The target was a bacterial acetyltransferase-like enzyme of the isoleucine patch superfamily.

Target sequence: MRTPLPVDDLPVGCGISAAEFAALTCYCNASDNGPDDERRARLLGFGNGVKVAPGAIIRIGDNEIGENSFIGLYAYLNGDVRIGRNVLIGPHCSLLAGNHRFDPATQAFTRRDLARPITVGDGTWLGSGCTVTNGVAVGRCNLICANAVITRDTPDYAIMAGTPARQIGRIDPETGDYIWFDRKTEESR

Starting nanobody, numbered sequentially along the chain: EVQLVESGGGLVQPGGSLRLSCAASGVTFRVITMGWFRQAPGKGREFVATHRSTRTSSRTNYADSVKGRFTISRDNAGNSVYLQMNSLRAEDTAVYYCLFLILIDEDTYENAFYWGQGTQVTVSS

Here is the predicted structure of the unmutated complex.
Amino acid sequence: MRTPLPVDDLPVGCGISAAEFAALTCYCNASDNGPDDERRARLLGFGNGVKVAPGAIIRIGDNEIGENSFIGLYAYLNGDVRIGRNVLIGPHCSLLAGNHRFDPATQAFTRRDLARPITVGDGTWLGSGCTVTNGVAVGRCNLICANAVITRDTPDYAIMAGTPARQIGRIDPETGDYIWFDRKTEESR
Amino acid sequence: EVQLVESGGGLVQPGGSLRLSCAASGVTFRVITMGWFRQAPGKGREFVATHRSTRTSSRTNYADSVKGRFTISRDNAGNSVYLQMNSLRAEDTAVYYCLFLILIDEDTYENAFYWGQGTQVTVSS
């Protein structure tokens, strides 16, 4: 049994002991999390090399997370979200399969959830802080650059960036080379 | 109200076998994951095994210390989970708890964990 932190050091309203607070702080900043990320995945019922980093919230019902996929620190997956094999979800990503419809009678958004599935194809890497919105199919082997907001389906082997994201290149499946497109959406010449 | 009741614990000699059962009552929602955890004296609660049902298949996971000796299964007709424990060792002595993860809102994907009260397993000569 772990020794609790001294009570007089607890933040007001935190609801954990000072020892628990200190241990969690040290753990998150210093440890090799690989084995624990696998243990966390096993606790949630995932298998075959799935890893779940600390603070991730995975509320996807009976959906799969494909083998060897990684769910990064503080990622939030909610709804009908389907993750393929060998997917890397960077820290702070949000995959939210839900929607609210504007109701003109009440001039407010409904509580009704007009959800459509999100899918993330095998081999895709979502960079830190990415958002995938309701009903989007992210293709296989995508590189989704940090902080991109994916609001439409992406093709396989796409490189996506921006808010809202646009395709800025592709990955050559034979060589692995990145092939960058001209800047058609920027105001450069 | 969801309630989980474990049974099947007891005293057994090393090398022996036991079968634990956990039955859920009051379940009105879909059960996603069923599992077993254990707590030995002076230690924290540790993972033993889980069974997760998906849309297309099911998956079992085991702690390395019990793999090959323990088997988790479920009742297809009901909300019951079982742990067949073979080749028991002294280090398997613990209180065994079942755990259910239940999807409580299919529109928002809210879920809840429910723990049983535990059943004692003692492996001793």

Nothing here was measured in a lab: every structure and every effect on binding was predicted by a model.

The first candidate combined T50I and L103F. In the binder's CDR2 loop, T50 had hydrogen-bonded to the backbone of target R42, while L103 in CDR3 had no consistent partner. Following these substitutions, the complex showed impaired predicted binding compared with its parent, the best design so far. The model could not place the variant reliably. Isoleucine lacks threonine's hydroxyl, so a lost hydrogen bond was a plausible cause, but the bulkier F103 may also have contributed.

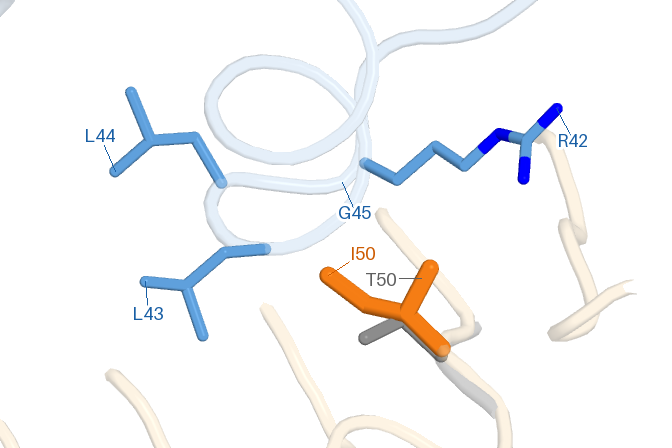
T50I near target R42, L43, L44 and G45, with the variant laid onto the parent's pose, the old side chain gray, the new one orange and the target residues blue. Each close-up shows one of several predicted models, with close polar atoms joined by dashes; the discussion ignores those that don't recur across predictions.

Next came D107P, at a CDR3 aspartate with no regular contact with the target. In this model, D107P appeared to leave the nanobody worse at binding, and it was dropped. No dependable pose emerged, so contacts could not explain the result. Proline restricts the backbone and may have distorted the loop.

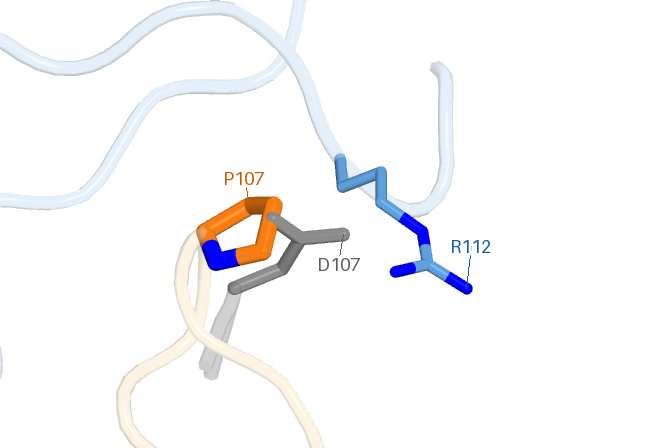
D107P on the binder, shown with target R112.

D107K replaced the same unengaged aspartate with a positive side chain. It was best thought of as a downgrade to predicted binding, and the starting design remained the parent. The pose was again uncertain. Both proline and lysine removed a negative charge, so the aspartate may have offered a loose attraction to nearby target R112, or helped shape its own loop.

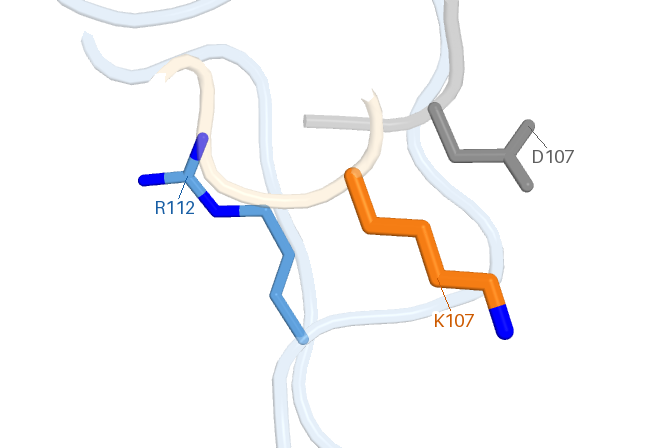
D107K on the binder, shown with target R112.

Another candidate paired R30K in CDR1 with L99Y in CDR3. Binder R30 had formed a salt bridge with target D62, and L99 had made no lasting contact. Predicted binding after the pair was stronger, and this became the parent. K30 kept the salt bridge and also rested against D62. Y99 lay against target L43 and hydrogen-bonded to its backbone. Elsewhere, binder T33 met target L44, while a few contacts disappeared, including binder R55's salt bridge to target D62. Tyrosine's ring and hydroxyl seemed well suited to a leucine with an accessible backbone, though neither substitution was tested alone.

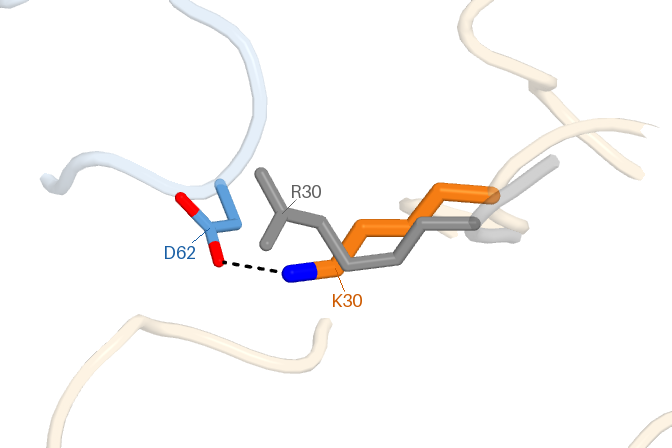
R30K on the binder, beside target D62.

R52V and T54K then changed CDR2. Binder R52 had hydrogen-bonded to the target backbone at L44, G61 and N63 while lying against G45 and F46. T54 had leaned on target E64. Weighed against the parent, the variant's predicted binding was judged worse, and it was set aside. V52 touched only target G45, and K54 stayed against E64 without forming a salt bridge. Binder R59 gained a hydrogen bond to the backbone of target G45. The likeliest cost was arginine's hydrogen-bond network, which a short, nonpolar valine cannot reproduce, although T54K may have shared the blame.

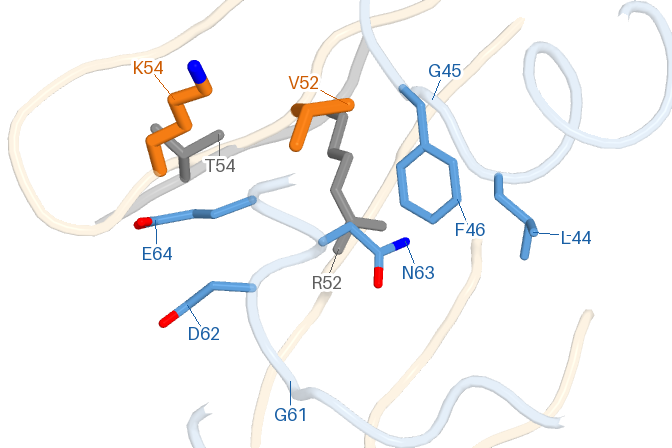
R52V and T54K, with target L44 to F46 and G61 to E64.

R52W arrived together with Y109T. R52 had held that same backbone network, and Y109 in CDR3 had lain across target R59, I60, G61 and G79. What happened to predicted binding was that it went down sharply, so the parent stayed. The model found no convincing placement for the variant. Tryptophan cannot match arginine's spread of hydrogen-bond donors, and threonine covers much less surface than tyrosine, so either change could have been responsible.

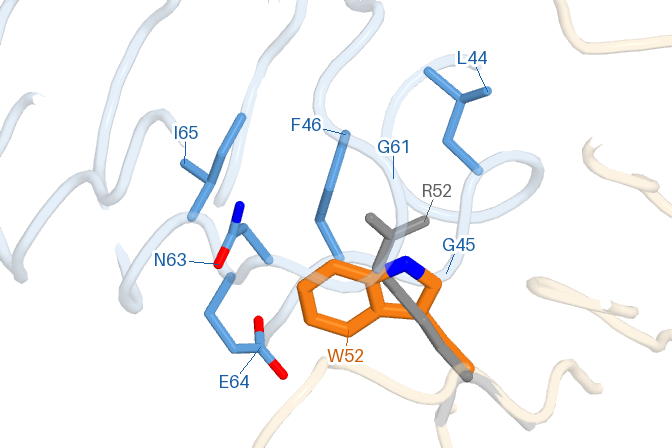
R52W laid onto the parent's pose, among target L44, G45, F46, G61, N63, E64 and I65.

In CDR1, K30Y was tried with I32T. K30 had rested on target D62 and paired with its charge, and I32 had sat against target G61. Following these substitutions, the complex showed severely impaired predicted binding, and neither was kept. Y30 found no stable partner, and T32 only grazed target G61 and D62. CDR2 suffered too, losing the hydrogen bonds from binder R52 to target L44 and from binder R55 to target D62. The positive charge and hydrophobic neighbor in CDR1 may together have helped seat both loops.

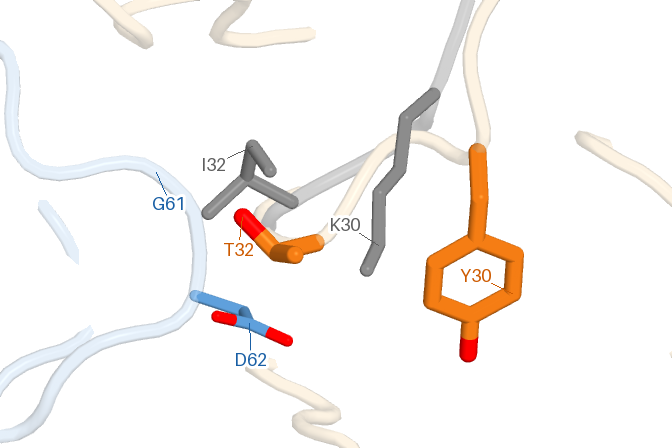
K30Y and I32T, beside target G61 and D62.

The next candidate carried Y99L and Y109G. Y99 had engaged target L43 through packing and a hydrogen bond, while Y109 had covered target R59 to G61 and G79. In this model, the pair appeared to leave the nanobody far worse at binding, and it was discarded. Its pose was too uncertain to read. Position 99 had merely returned to its starting leucine, which hinted that losing the side chain at 109 mattered, but the two effects were not separated.

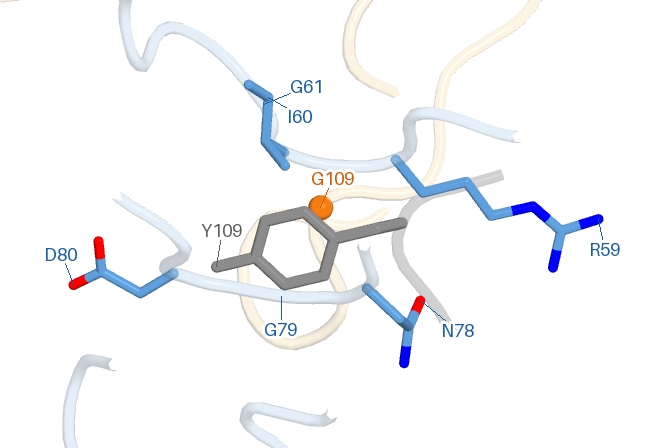
Y109G, with target R59 to G61 and N78 to D80.

Y99R was combined with T108V. Y99 had been bonded to and packed against target L43, and the backbone of binder T108 had hydrogen-bonded to target N78. The pair amounted to a downgrade to predicted binding and was not carried forward. Neither new residue held a consistent contact. Binder R52 also lost its bond to target L44, although binder F47 reached target L43 and binder R55 regained its salt bridge with target D62. Those gains apparently could not make up for the lost contacts.

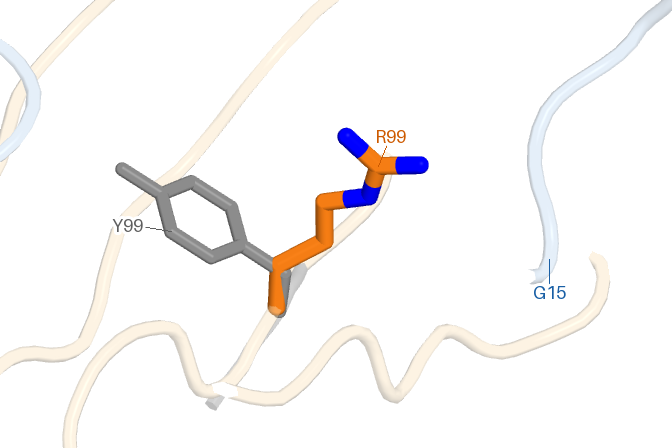
Y99R near target G15, with the parent laid onto the variant's pose.

Then came T54S with Y109R. T54 had touched target E64, and Y109 had spanned the target patch around I60 and G79. Modelled binding after the pair was weaker, leaving the parent in place. Yet the new contacts looked attractive. S54 hydrogen-bonded to target E64, while R109 lay on target I60, G79 and D80, made a backbone hydrogen bond with G61 and formed a salt bridge with D62. The binder's framework gained contacts as well. However, binder T33 let go of target L44, and binder T108 of target N78. The added polar contacts may have been worth less than the fit they displaced, since polar groups must shed water to pair up.

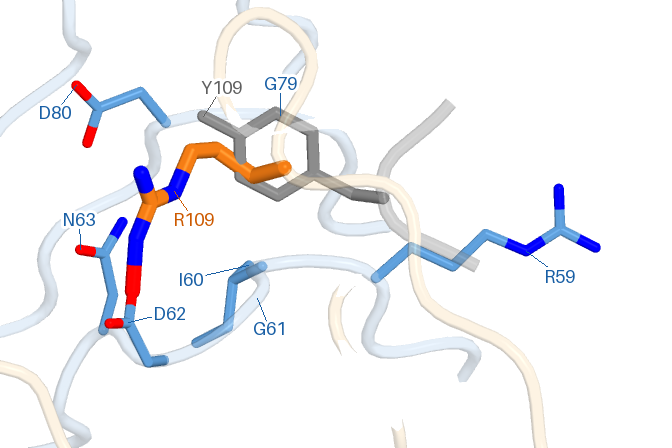
Y109R, with target R59 to N63, G79 and D80.

Y109V changed only the tyrosine that had covered target R59, I60, G61 and G79. When this variant was compared with the parent, its predicted binding was judged far worse, and it was rejected. Valine still reached target I60 and G79 but missed R59 and G61. Among other shifts, binder T108 lost its bond to target N78 and binder T33 came away from target L44. Being hydrophobic was apparently not enough here: the site seemed to need the breadth of the ring.

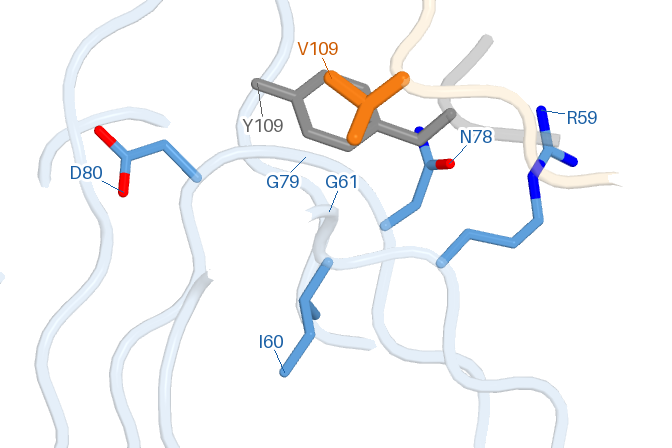
Y109V, with target R59 to G61 and N78 to D80.

Y109E put an acid in place of the same ring on the same patch. What happened to computed binding was that it fell steeply, and the tyrosine stayed. There was no trustworthy pose to inspect. Glutamate lacks a broad, flat face and may also have been repelled by target D62 and D80. Loss of the ring was common to every replacement tried at this position.

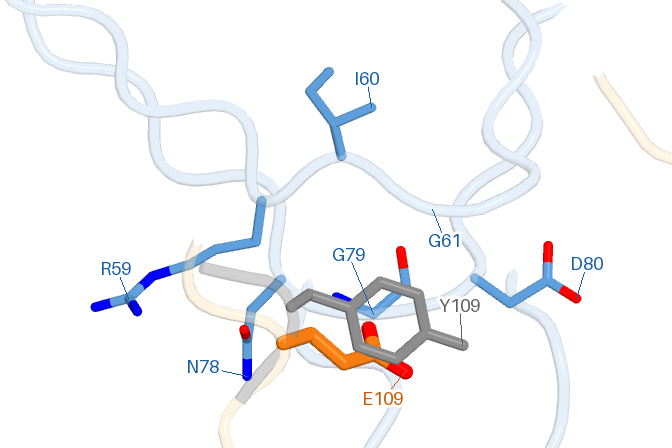
Y109E, with target R59 to G61 and N78 to D80.

S53R in CDR2 was paired with L103Q in CDR3. S53 had only brushed target D62, and L103 had no regular partner. Following these substitutions, the complex showed improved predicted binding, and the candidate became the parent. R53 still only skimmed target D62, and Q103 just reached target G61. The backbone of binder D107 gained a hydrogen bond to target R112, while binder K30 stopped packing against target D62. These contacts did not clearly explain the gain. Extra positive charge near an acid may have helped, as may replacing an unengaged leucine with a polar residue.

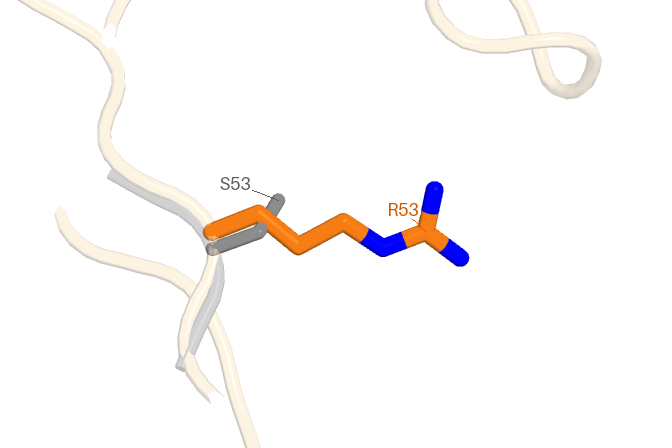
S53R on the binder, with no target residue close enough to be drawn.

T54V exchanged a hydroxyl for a methyl group on the threonine that had rested against target E64. In this model, T54V appeared to leave the nanobody better at binding, and it was carried forward. V54 kept the contact with E64. Binder R53 now settled against target D62 and binder F37 against target L43, while binder D107's bond to target R112 disappeared. Because the parent's threonine was only packing, a nonpolar side chain of the same shape may have done that job with less cost in shedding water.

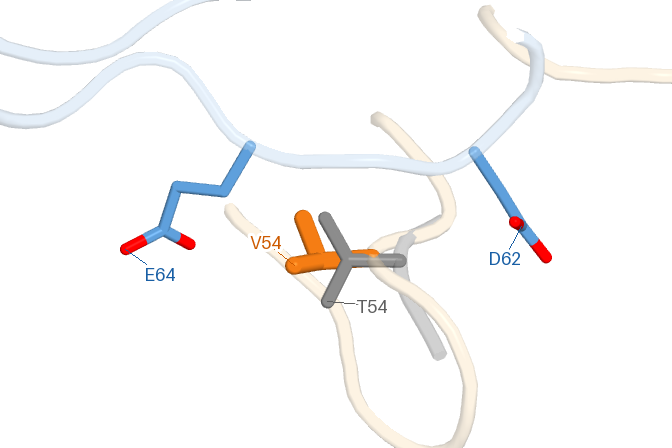
T54V, beside target D62 and E64.

T108I altered the CDR3 residue whose backbone had hydrogen-bonded to target N78. It was best read as a large downgrade to predicted binding, and it was not kept. I108 lay against target G79 without the bond to N78, and binder F113 and W115 both lost touch with target L43. That bond had also vanished in the candidate containing T108V, suggesting that threonine supported a loop shape that its nonpolar relatives did not.

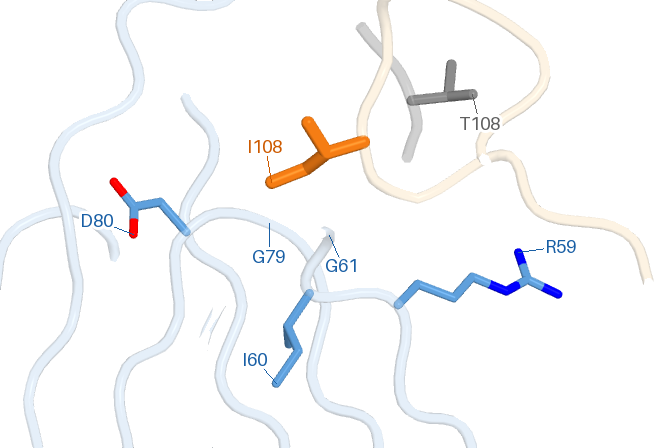
T108I with target R59 to G61, G79 and D80, the parent laid onto the variant's pose.

The best design overall carried R30K, S53R, T54V, L99Y and L103Q, and its predicted binding was far better than that of the starting nanobody.

Final sequence: EVQLVESGGGLVQPGGSLRLSCAASGVTFKVITMGWFRQAPGKGREFVATHRRVRTSSRTNYADSVKGRFTISRDNAGNSVYLQMNSLRAEDTAVYYCYFLIQIDEDTYENAFYWGQGTQVTVSS

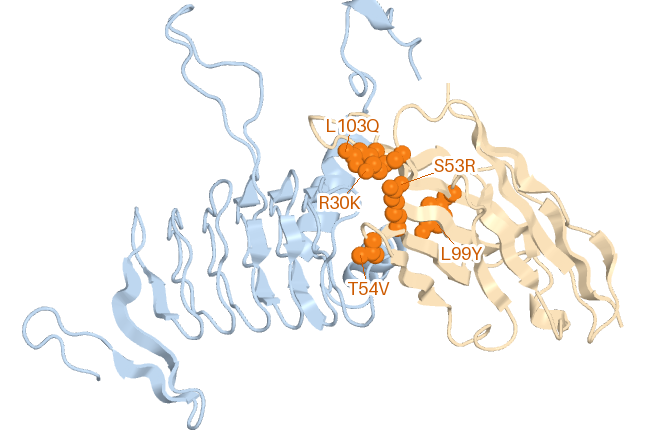
The whole final complex, with the target pale blue, the binder pale orange and the side chains that differ from the start as orange spheres.

For this target, the predictions favored a binder that met acidic residues with positive charge. In the final model, binder K30 and R53 formed salt bridges with target D62, binder R55 with target D80, and binder R59 with target E64. Binder position 52 appeared to need arginine for its reach and its hydrogen bonds to the target backbone. The target's helical L43 and L44 suited aromatic and hydrophobic partners, supplied by binder F37, Y99, L101, F113 and W115, with Y99 adding a hydrogen bond.

The clearest preferences came from single substitutions in the binder: a broad tyrosine at 109, threonine at 108, valine over threonine at 54, and aspartate over proline or lysine at 107. The predictions argued against shrinking or charging position 109 and making 108 nonpolar. Less directly, through paired changes, they also argued against replacing binder T50, R52 or Y99, or K30 and I32 together. Extra salt bridges and hydrogen bonds did not rescue predicted binding when they came at the expense of these anchors.